The starting design was a 68-residue minibinder that sat against RlpA, an endolytic peptidoglycan transglycosylase from Pseudomonadota, using two helices and the loops at either end.

Target sequence: MIVRAITVACVAFWLASAKGDAAGSCQRGVASFYGRWHHGKRTASGAPFDMNASTAASIRLPLGTMVLVTNLANGRSEVVRINDRGPYVRGRIIDLSQGTARRLGFEQAGLATVTVCVIRKAAAER

Starting binder: MNYENLTEEEIEEKMDIATALSAIYQTLKKKVKSGNASEEVKEAIEAVFKLSDLLYKANLIGGSDGIQ

Structure prediction before any mutation:
């Protein structure tokens, strides 16, 4: 009975578990970006954030994962490397560098609906 | 490897904080953009930046949360 929070939470907020194996899995959601305020600050990977590089933050994708981000409004895409954590703002699935947002054509809008498709896994610790 | 150590409860806490901070910032930014922002509103935006930095240093939000 009643809408189960577990159903929505378990299914919606991670890449679909049915495709939990890596390359080729895609998620659709809202992207934002970060830039000058964060430029030069240390990312979760330990490297300094470069607002001009093709990089992104994700809550759960392993650091080093390569993803293809496609802006659904205009079809532009860019391959970025996950090197940071977040965004933790609900409703967002990825934060891109400001440079990537500019190249994807949504810097002025601030947000875009995107697909994020894993194209190469991070090097595993194993 | 910080991302491997987060429980779902820790993620939810970060989400509560980051979402609230973003809502405050976006509301204040709209007032500045409309041209009617008081000095107190502009000071509040500066305080949000300072709070965001402290929360990040305390590992309570991500590097991209709250502003931009």

The binder's first helix lay along the target loop carrying Tyr88, Val89 and Arg90, with acidic side chains reaching the target's Arg60 and Arg90. Its second helix met the target's Lys41 and Arg42, and its C-terminal loop ran past the target's Tyr34, Trp37, His38 and Asp95.

All structures and outcomes here were computed, not measured, with each mutation's effect inferred from the predicted interface. Every mutant was built on and compared with the best design up to that point, called the reference. Mutations always refer to the binder.

Glu8Arg with Ile61Val produced much looser predicted binding than the starting design. Binder Glu8 had formed a salt bridge with the target's Arg60, while Ile61 only grazed the target's Tyr88. The mutant could not be placed reliably. Setting one arginine opposite another is a plausible cause, though the valine may also have contributed.

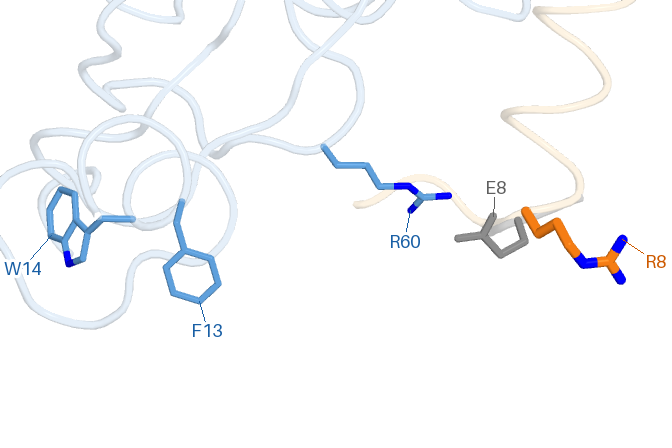
Glu8Arg with the target's Phe13, Trp14 and Arg60, showing the old side chain in gray, the new one in orange and target residues in blue. Each close-up shows one of several predicted models, with close polar atoms joined by dashes; the text follows the consensus of the predictions, so the two can differ.

Gly63Leu seemed favorable to binding in the prediction, and it became the new reference. In the binder's C-terminal loop, glycine had offered a backbone hydrogen bond to the target's His38. Leucine instead nestled against the target's Tyr34, His38 and Lys41, probably covering ring faces and a hydrocarbon chain that glycine left bare. Binder Glu4 also picked up a salt bridge to the target's Arg85.

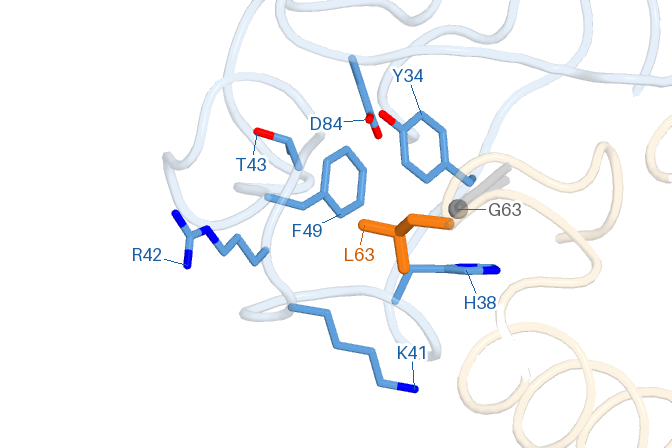
Gly63Leu among target residues including Tyr34, His38, Lys41 and Phe49.

When Met15Gln was modeled, the complex was stabilized, and this mutation was kept too. Both side chains rested against the target's Tyr88 and Arg90 from the first helix. Binder Leu63 now also reached the target's Phe49, while binder Glu12 lost its salt bridge to Arg90. A polar amide may suit an arginine's neighborhood better than methionine does, but the contacts offered no clear explanation.

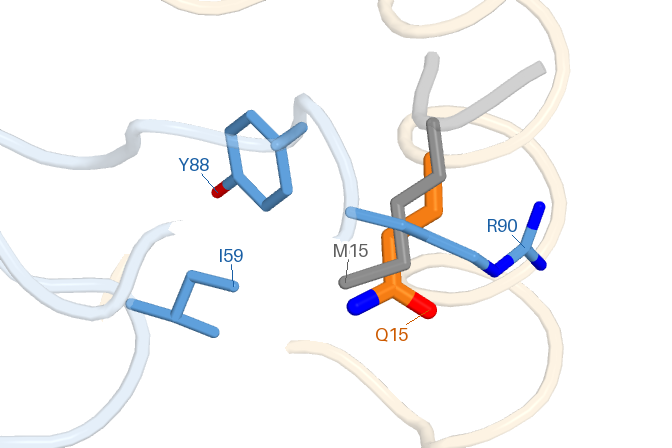
Met15Gln beside the target's Ile59, Tyr88 and Arg90.

The bottom line on Lys14Leu was far poorer predicted binding. Lysine had lain against the target's Tyr88, whereas leucine found no lasting partner and the binder shifted. Other residues in the first helix made new contacts with Tyr88, but binder Glu8 lost its salt bridge to the target's Arg60. Lysine's reach or charge may have helped hold the helix in position.

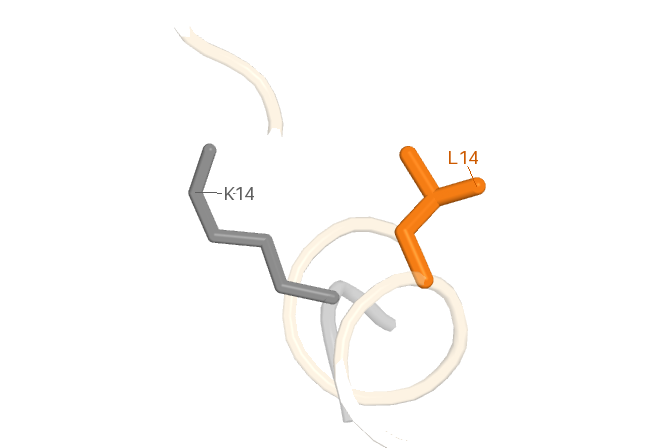
Lys14Leu, with the old binder laid onto the new pose and no target residue close enough to draw.

Tyr3Asp left predicted binding about where it was, so the reference did not change. Near the binder's N-terminus, tyrosine had leaned on the target's Ala44 and Arg85, and aspartate replaced this with a salt bridge to Arg85. The trade of surface contact for charge pairing appeared roughly even.

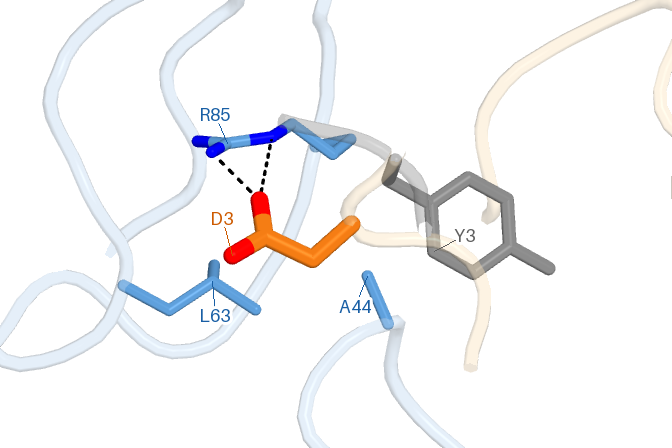
Tyr3Asp near the target's Ala44, Leu63 and Arg85.

Gln15Tyr produced much looser predicted binding. The ring kept glutamine's contacts with the target's Tyr88 and Arg90 and added Ile59 and Val89. Yet binder Ile11 came off Ile59, binder Ala18 came off Val89, and binder Asp65 lost a hydrogen bond to the Val89 backbone. The bulky ring seems to have made its contacts at its neighbors' expense.

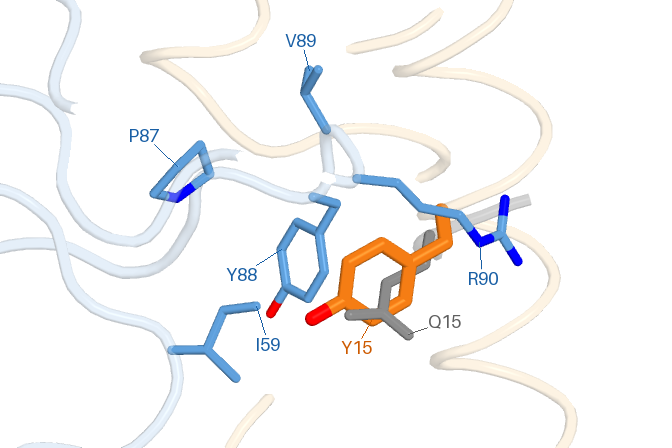
Gln15Tyr with the target's Ile59, Pro87, Tyr88, Val89 and Arg90.

Glu4Asp with Tyr56Phe appeared favorable to predicted binding, and the pair entered the reference. Binder Glu4 had by then no stable partner, but the shorter aspartate settled against the target's Arg85 in a salt bridge, as binder Tyr3 left that residue. In the second helix, phenylalanine gave up tyrosine's hydrogen bond to the backbone of the target's Arg42. The salt bridge is the more obvious gain, but neither mutation was tested alone.

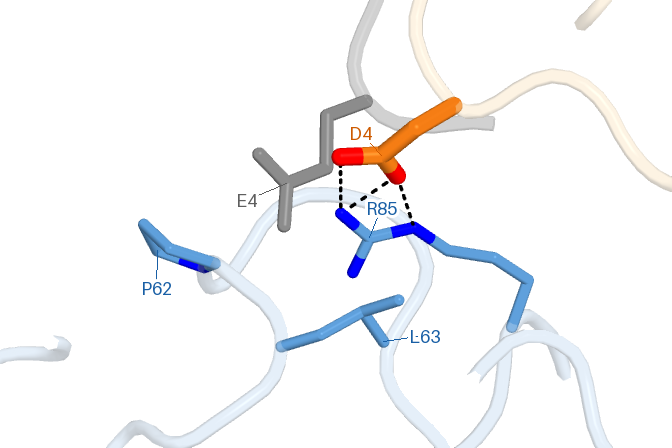
Glu4Asp beside the target's Pro62, Leu63 and Arg85.

When Phe56His and Ser64Gly were modeled together, the complex was destabilized. Histidine, like phenylalanine, only brushed the target's Arg42. Binder Ser64 had sat against the target's Tyr34 and hydrogen-bonded to Asp95, and glycine lost that bond as contacts along the loop rearranged. The missing hydroxyl and added flexibility are likely culprits, although histidine cannot be cleared.

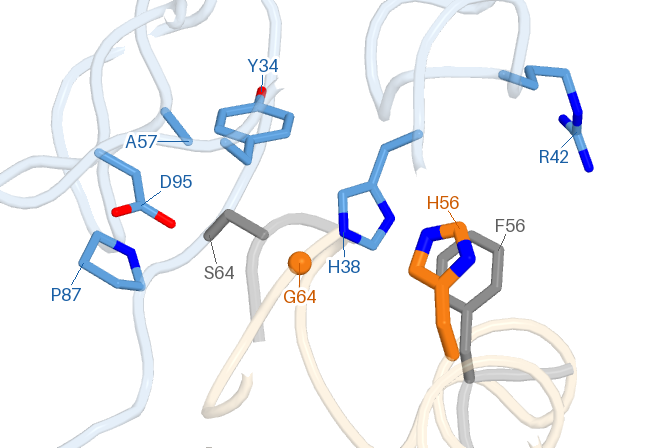
Ser64Gly and Phe56His with target residues including Tyr34, His38, Arg42 and Asp95.

For Ile61Pro with Ile67Leu, the verdict was far poorer predicted binding. Neither binder isoleucine had done much at the interface. Proline now met the target's Tyr34 and Asp84, and leucine skimmed its Gly110 and Leu111. The whole binder moved, however, and the first helix lost contacts with the target's Tyr88, Val89 and Arg90. Proline's restricted backbone may have redirected the loop.

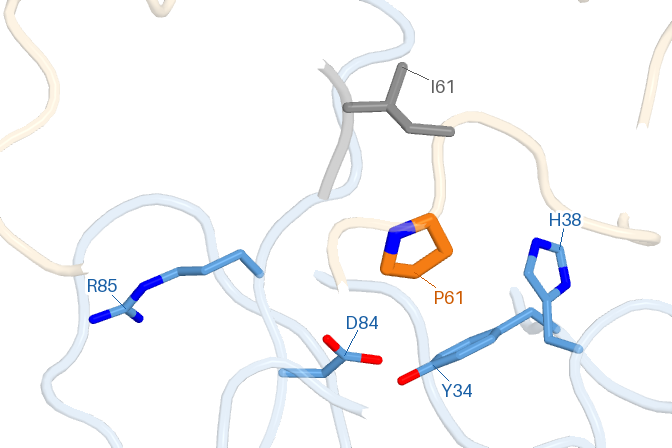
Ile61Pro near the target's Tyr34, His38, Asp84 and Arg85, with the old binder laid onto the new pose.

Asp16Asn left predicted binding essentially unchanged and was not kept. The binder's salt bridge to the target's Arg90 became a hydrogen bond to the same residue. A neutral polar group of similar size apparently served about as well as the charge.

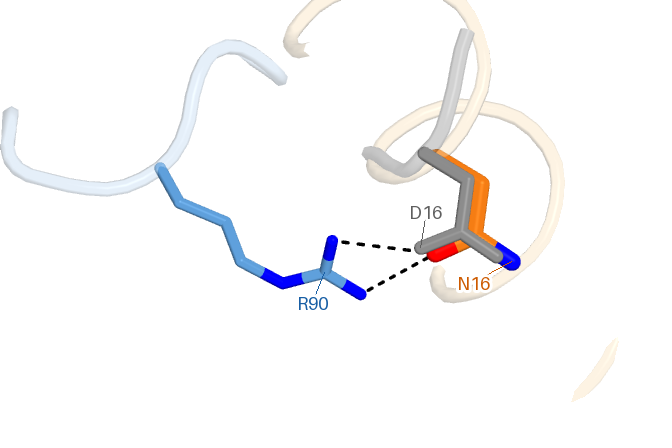
Asp16Asn facing the target's Arg90.

Lys14Asn with Leu63Gln gave much looser predicted binding. Binder Lys14 had rested on the target's Tyr88, and binder Leu63 on the target's Tyr34, His38, Lys41 and Phe49. No dependable pose emerged for the mutant. Shortening the lysine and putting an amide into a largely aromatic patch could each have been costly.

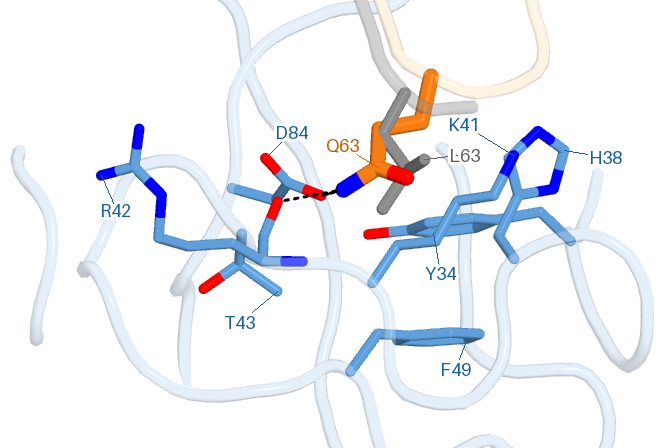
Leu63Gln among target residues including Tyr34, His38, Lys41 and Phe49.

Ile11Trp with Glu12Asp looked strongly unfavorable to binding in the model. Tryptophan touched the target's Ile59 and Tyr88 just as isoleucine had, and either acid at position 12 only skimmed the target's Arg90. Elsewhere, binder Glu8 lost the target's Arg60, and binder Leu63 lost the target's Phe49. The large indole may have wedged the helix out of place, though its effect was not isolated.

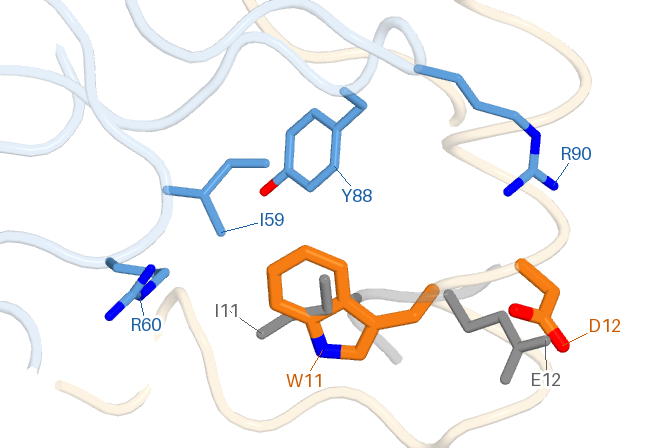
Ile11Trp and Glu12Asp with the target's Ile59, Arg60, Tyr88 and Arg90.

Modeling Glu12Gly with Asp65Gly greatly destabilized the complex. Binder Glu12 had little contact to lose, but Asp65 had fitted against the target's Pro87 and Tyr88 and hydrogen-bonded to the Tyr88 backbone. Glycine kept only faint contact with that loop. Any relief from removing a negative charge near the target's Asp95 seems to have been outweighed, and glycine at position 12 may also have weakened the helix.

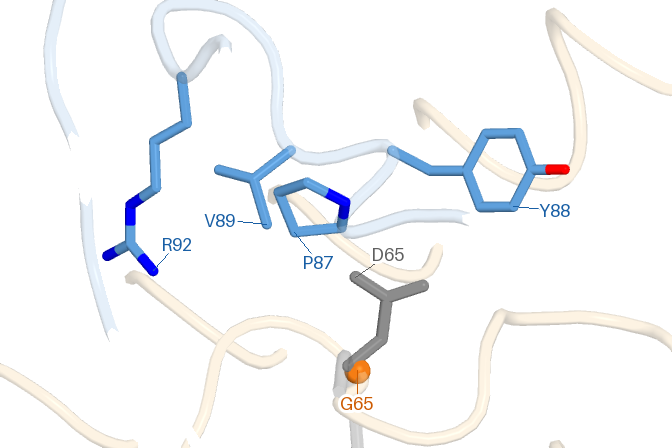
Asp65Gly beside the target's Pro87, Tyr88, Val89 and Arg92.

The upshot of Asp16Glu with Ile61Lys was far poorer predicted binding. Binder Asp16 had paired with the target's Arg90, and Ile61 had lightly touched the target's Tyr88, but the mutant's placement was too uncertain to read contacts from. Every mutant that replaced Ile61 had fared badly, hinting at a role in shaping the binder, though each carried a second mutation.

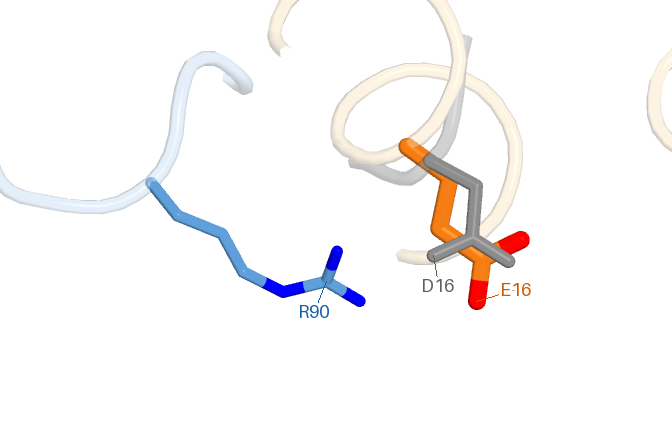
Asp16Glu near the target's Arg90, with the mutant laid onto the earlier design's pose.

Glu8Leu with Ala18Val shifted predicted binding unfavorably. Leucine could not replace glutamate's salt bridge to the target's Arg60. Valine kept alanine's contacts with the target's Tyr88 and Val89, but binder Thr19 lost its hydrogen bond to the Arg90 backbone and binder Ser22 slipped off Val89. The lost charge pair, crowding by valine, or both could be responsible.

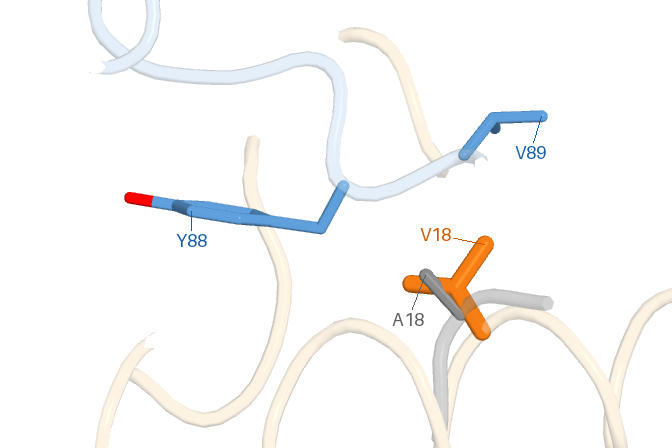
Ala18Val against the target's Tyr88 and Val89.

Ser64Leu produced much looser predicted binding. Leucine gave up serine's contacts with the target's Tyr34 and Asp95 and only brushed His38 and Val89. Its neighbors suffered too, with binder Leu63 leaving the target's Phe49 and binder Asp65 losing its bond to the target's Tyr88 backbone. Together with the earlier glycine mutant, this suggested a site suited to a small hydrogen-bond donor.

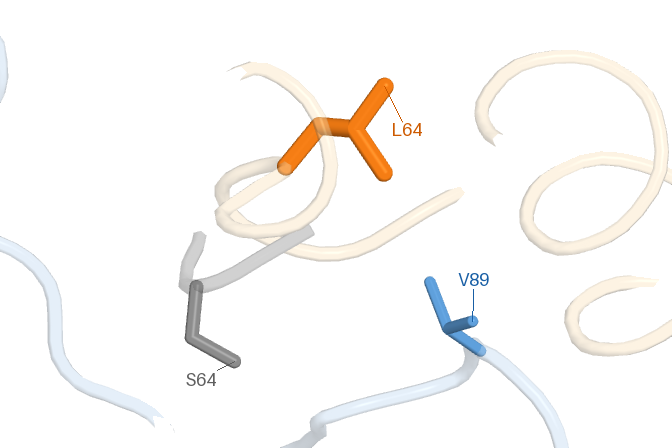
Ser64Leu near the target's Val89, with the old binder laid onto the new pose.

Lys14Gln seemed strongly unfavorable to predicted binding. Glutamine still lay against the target's Tyr88, and the one contact lost was distant, between binder Gly66 and the target's His38. That hardly explains so large a drop. One possibility is that lysine's positive charge mattered, perhaps through attraction to the tyrosine ring.

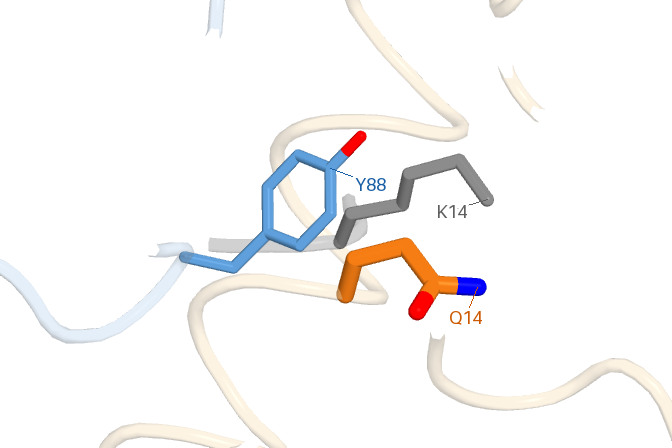
Lys14Gln beside the target's Tyr88.

When Lys14Ile was modeled, the complex was greatly destabilized. Lysine's contact with the target's Tyr88 gave way to a pose too uncertain to interpret. Leucine, glutamine and isoleucine had each done badly here as single mutations, and all are shorter than lysine and uncharged. Length, charge or both therefore seemed important.

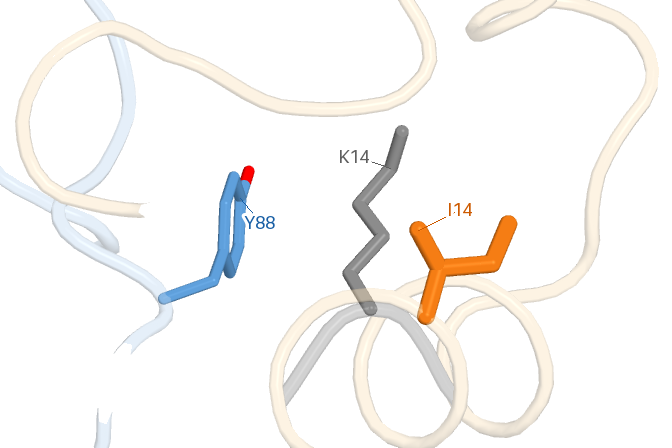
Lys14Ile near the target's Tyr88, with the mutant laid onto the earlier design's pose.

The best design overall carried Glu4Asp, Met15Gln, Tyr56Phe and Gly63Leu. Its interface was confidently modeled, and its predicted binding was far better than that of the starting design.

Final binder: MNYDNLTEEEIEEKQDIATALSAIYQTLKKKVKSGNASEEVKEAIEAVFKLSDLLFKANLIGLSDGIQ

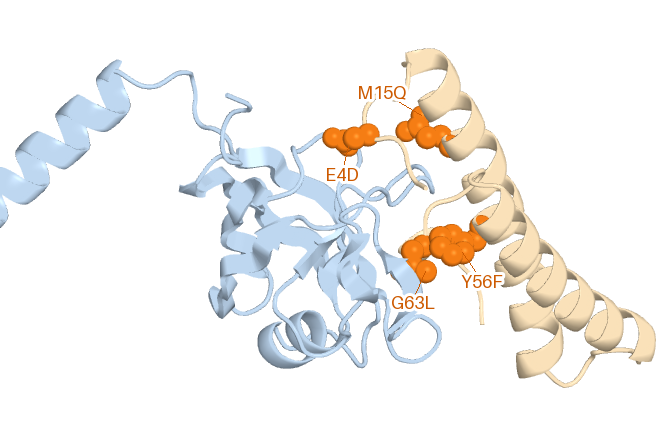
The whole final complex, with the target in pale blue, the binder in pale orange and side chains that differ from the start as orange spheres.

For this target, the predictions favored a binder that held the Tyr88 to Arg90 loop with both its first helix and its C-terminal loop. Along the helix, that meant lysine at position 14 against the target's Tyr88, and glutamine at 15 in preference to methionine or tyrosine. Ile11 and the small Ala18 completed that face, with Thr19 bonding to the target's Arg90 backbone. Around the edge, the favored design set acids against the target's arginines: Asp4 with Arg85, Glu8 with Arg60 and Asp16 with Arg90, although asparagine did about as well at 16.

In the C-terminal loop, the predictions favored hydrophobic leucine at 63 for the target's Tyr34, His38 and Phe49 patch, a small serine at 64 to bond with the target's Asp95, and aspartate at 65 to engage the target's Tyr88 backbone. They argued most directly against replacing binder Lys14 with a shorter, neutral residue or adding bulk at 15 or 64. With less certainty, because the mutations came in pairs, they also argued against removing the acid at 8, enlarging 11 or 18, disturbing Ile61, or putting glycine at 64 or 65.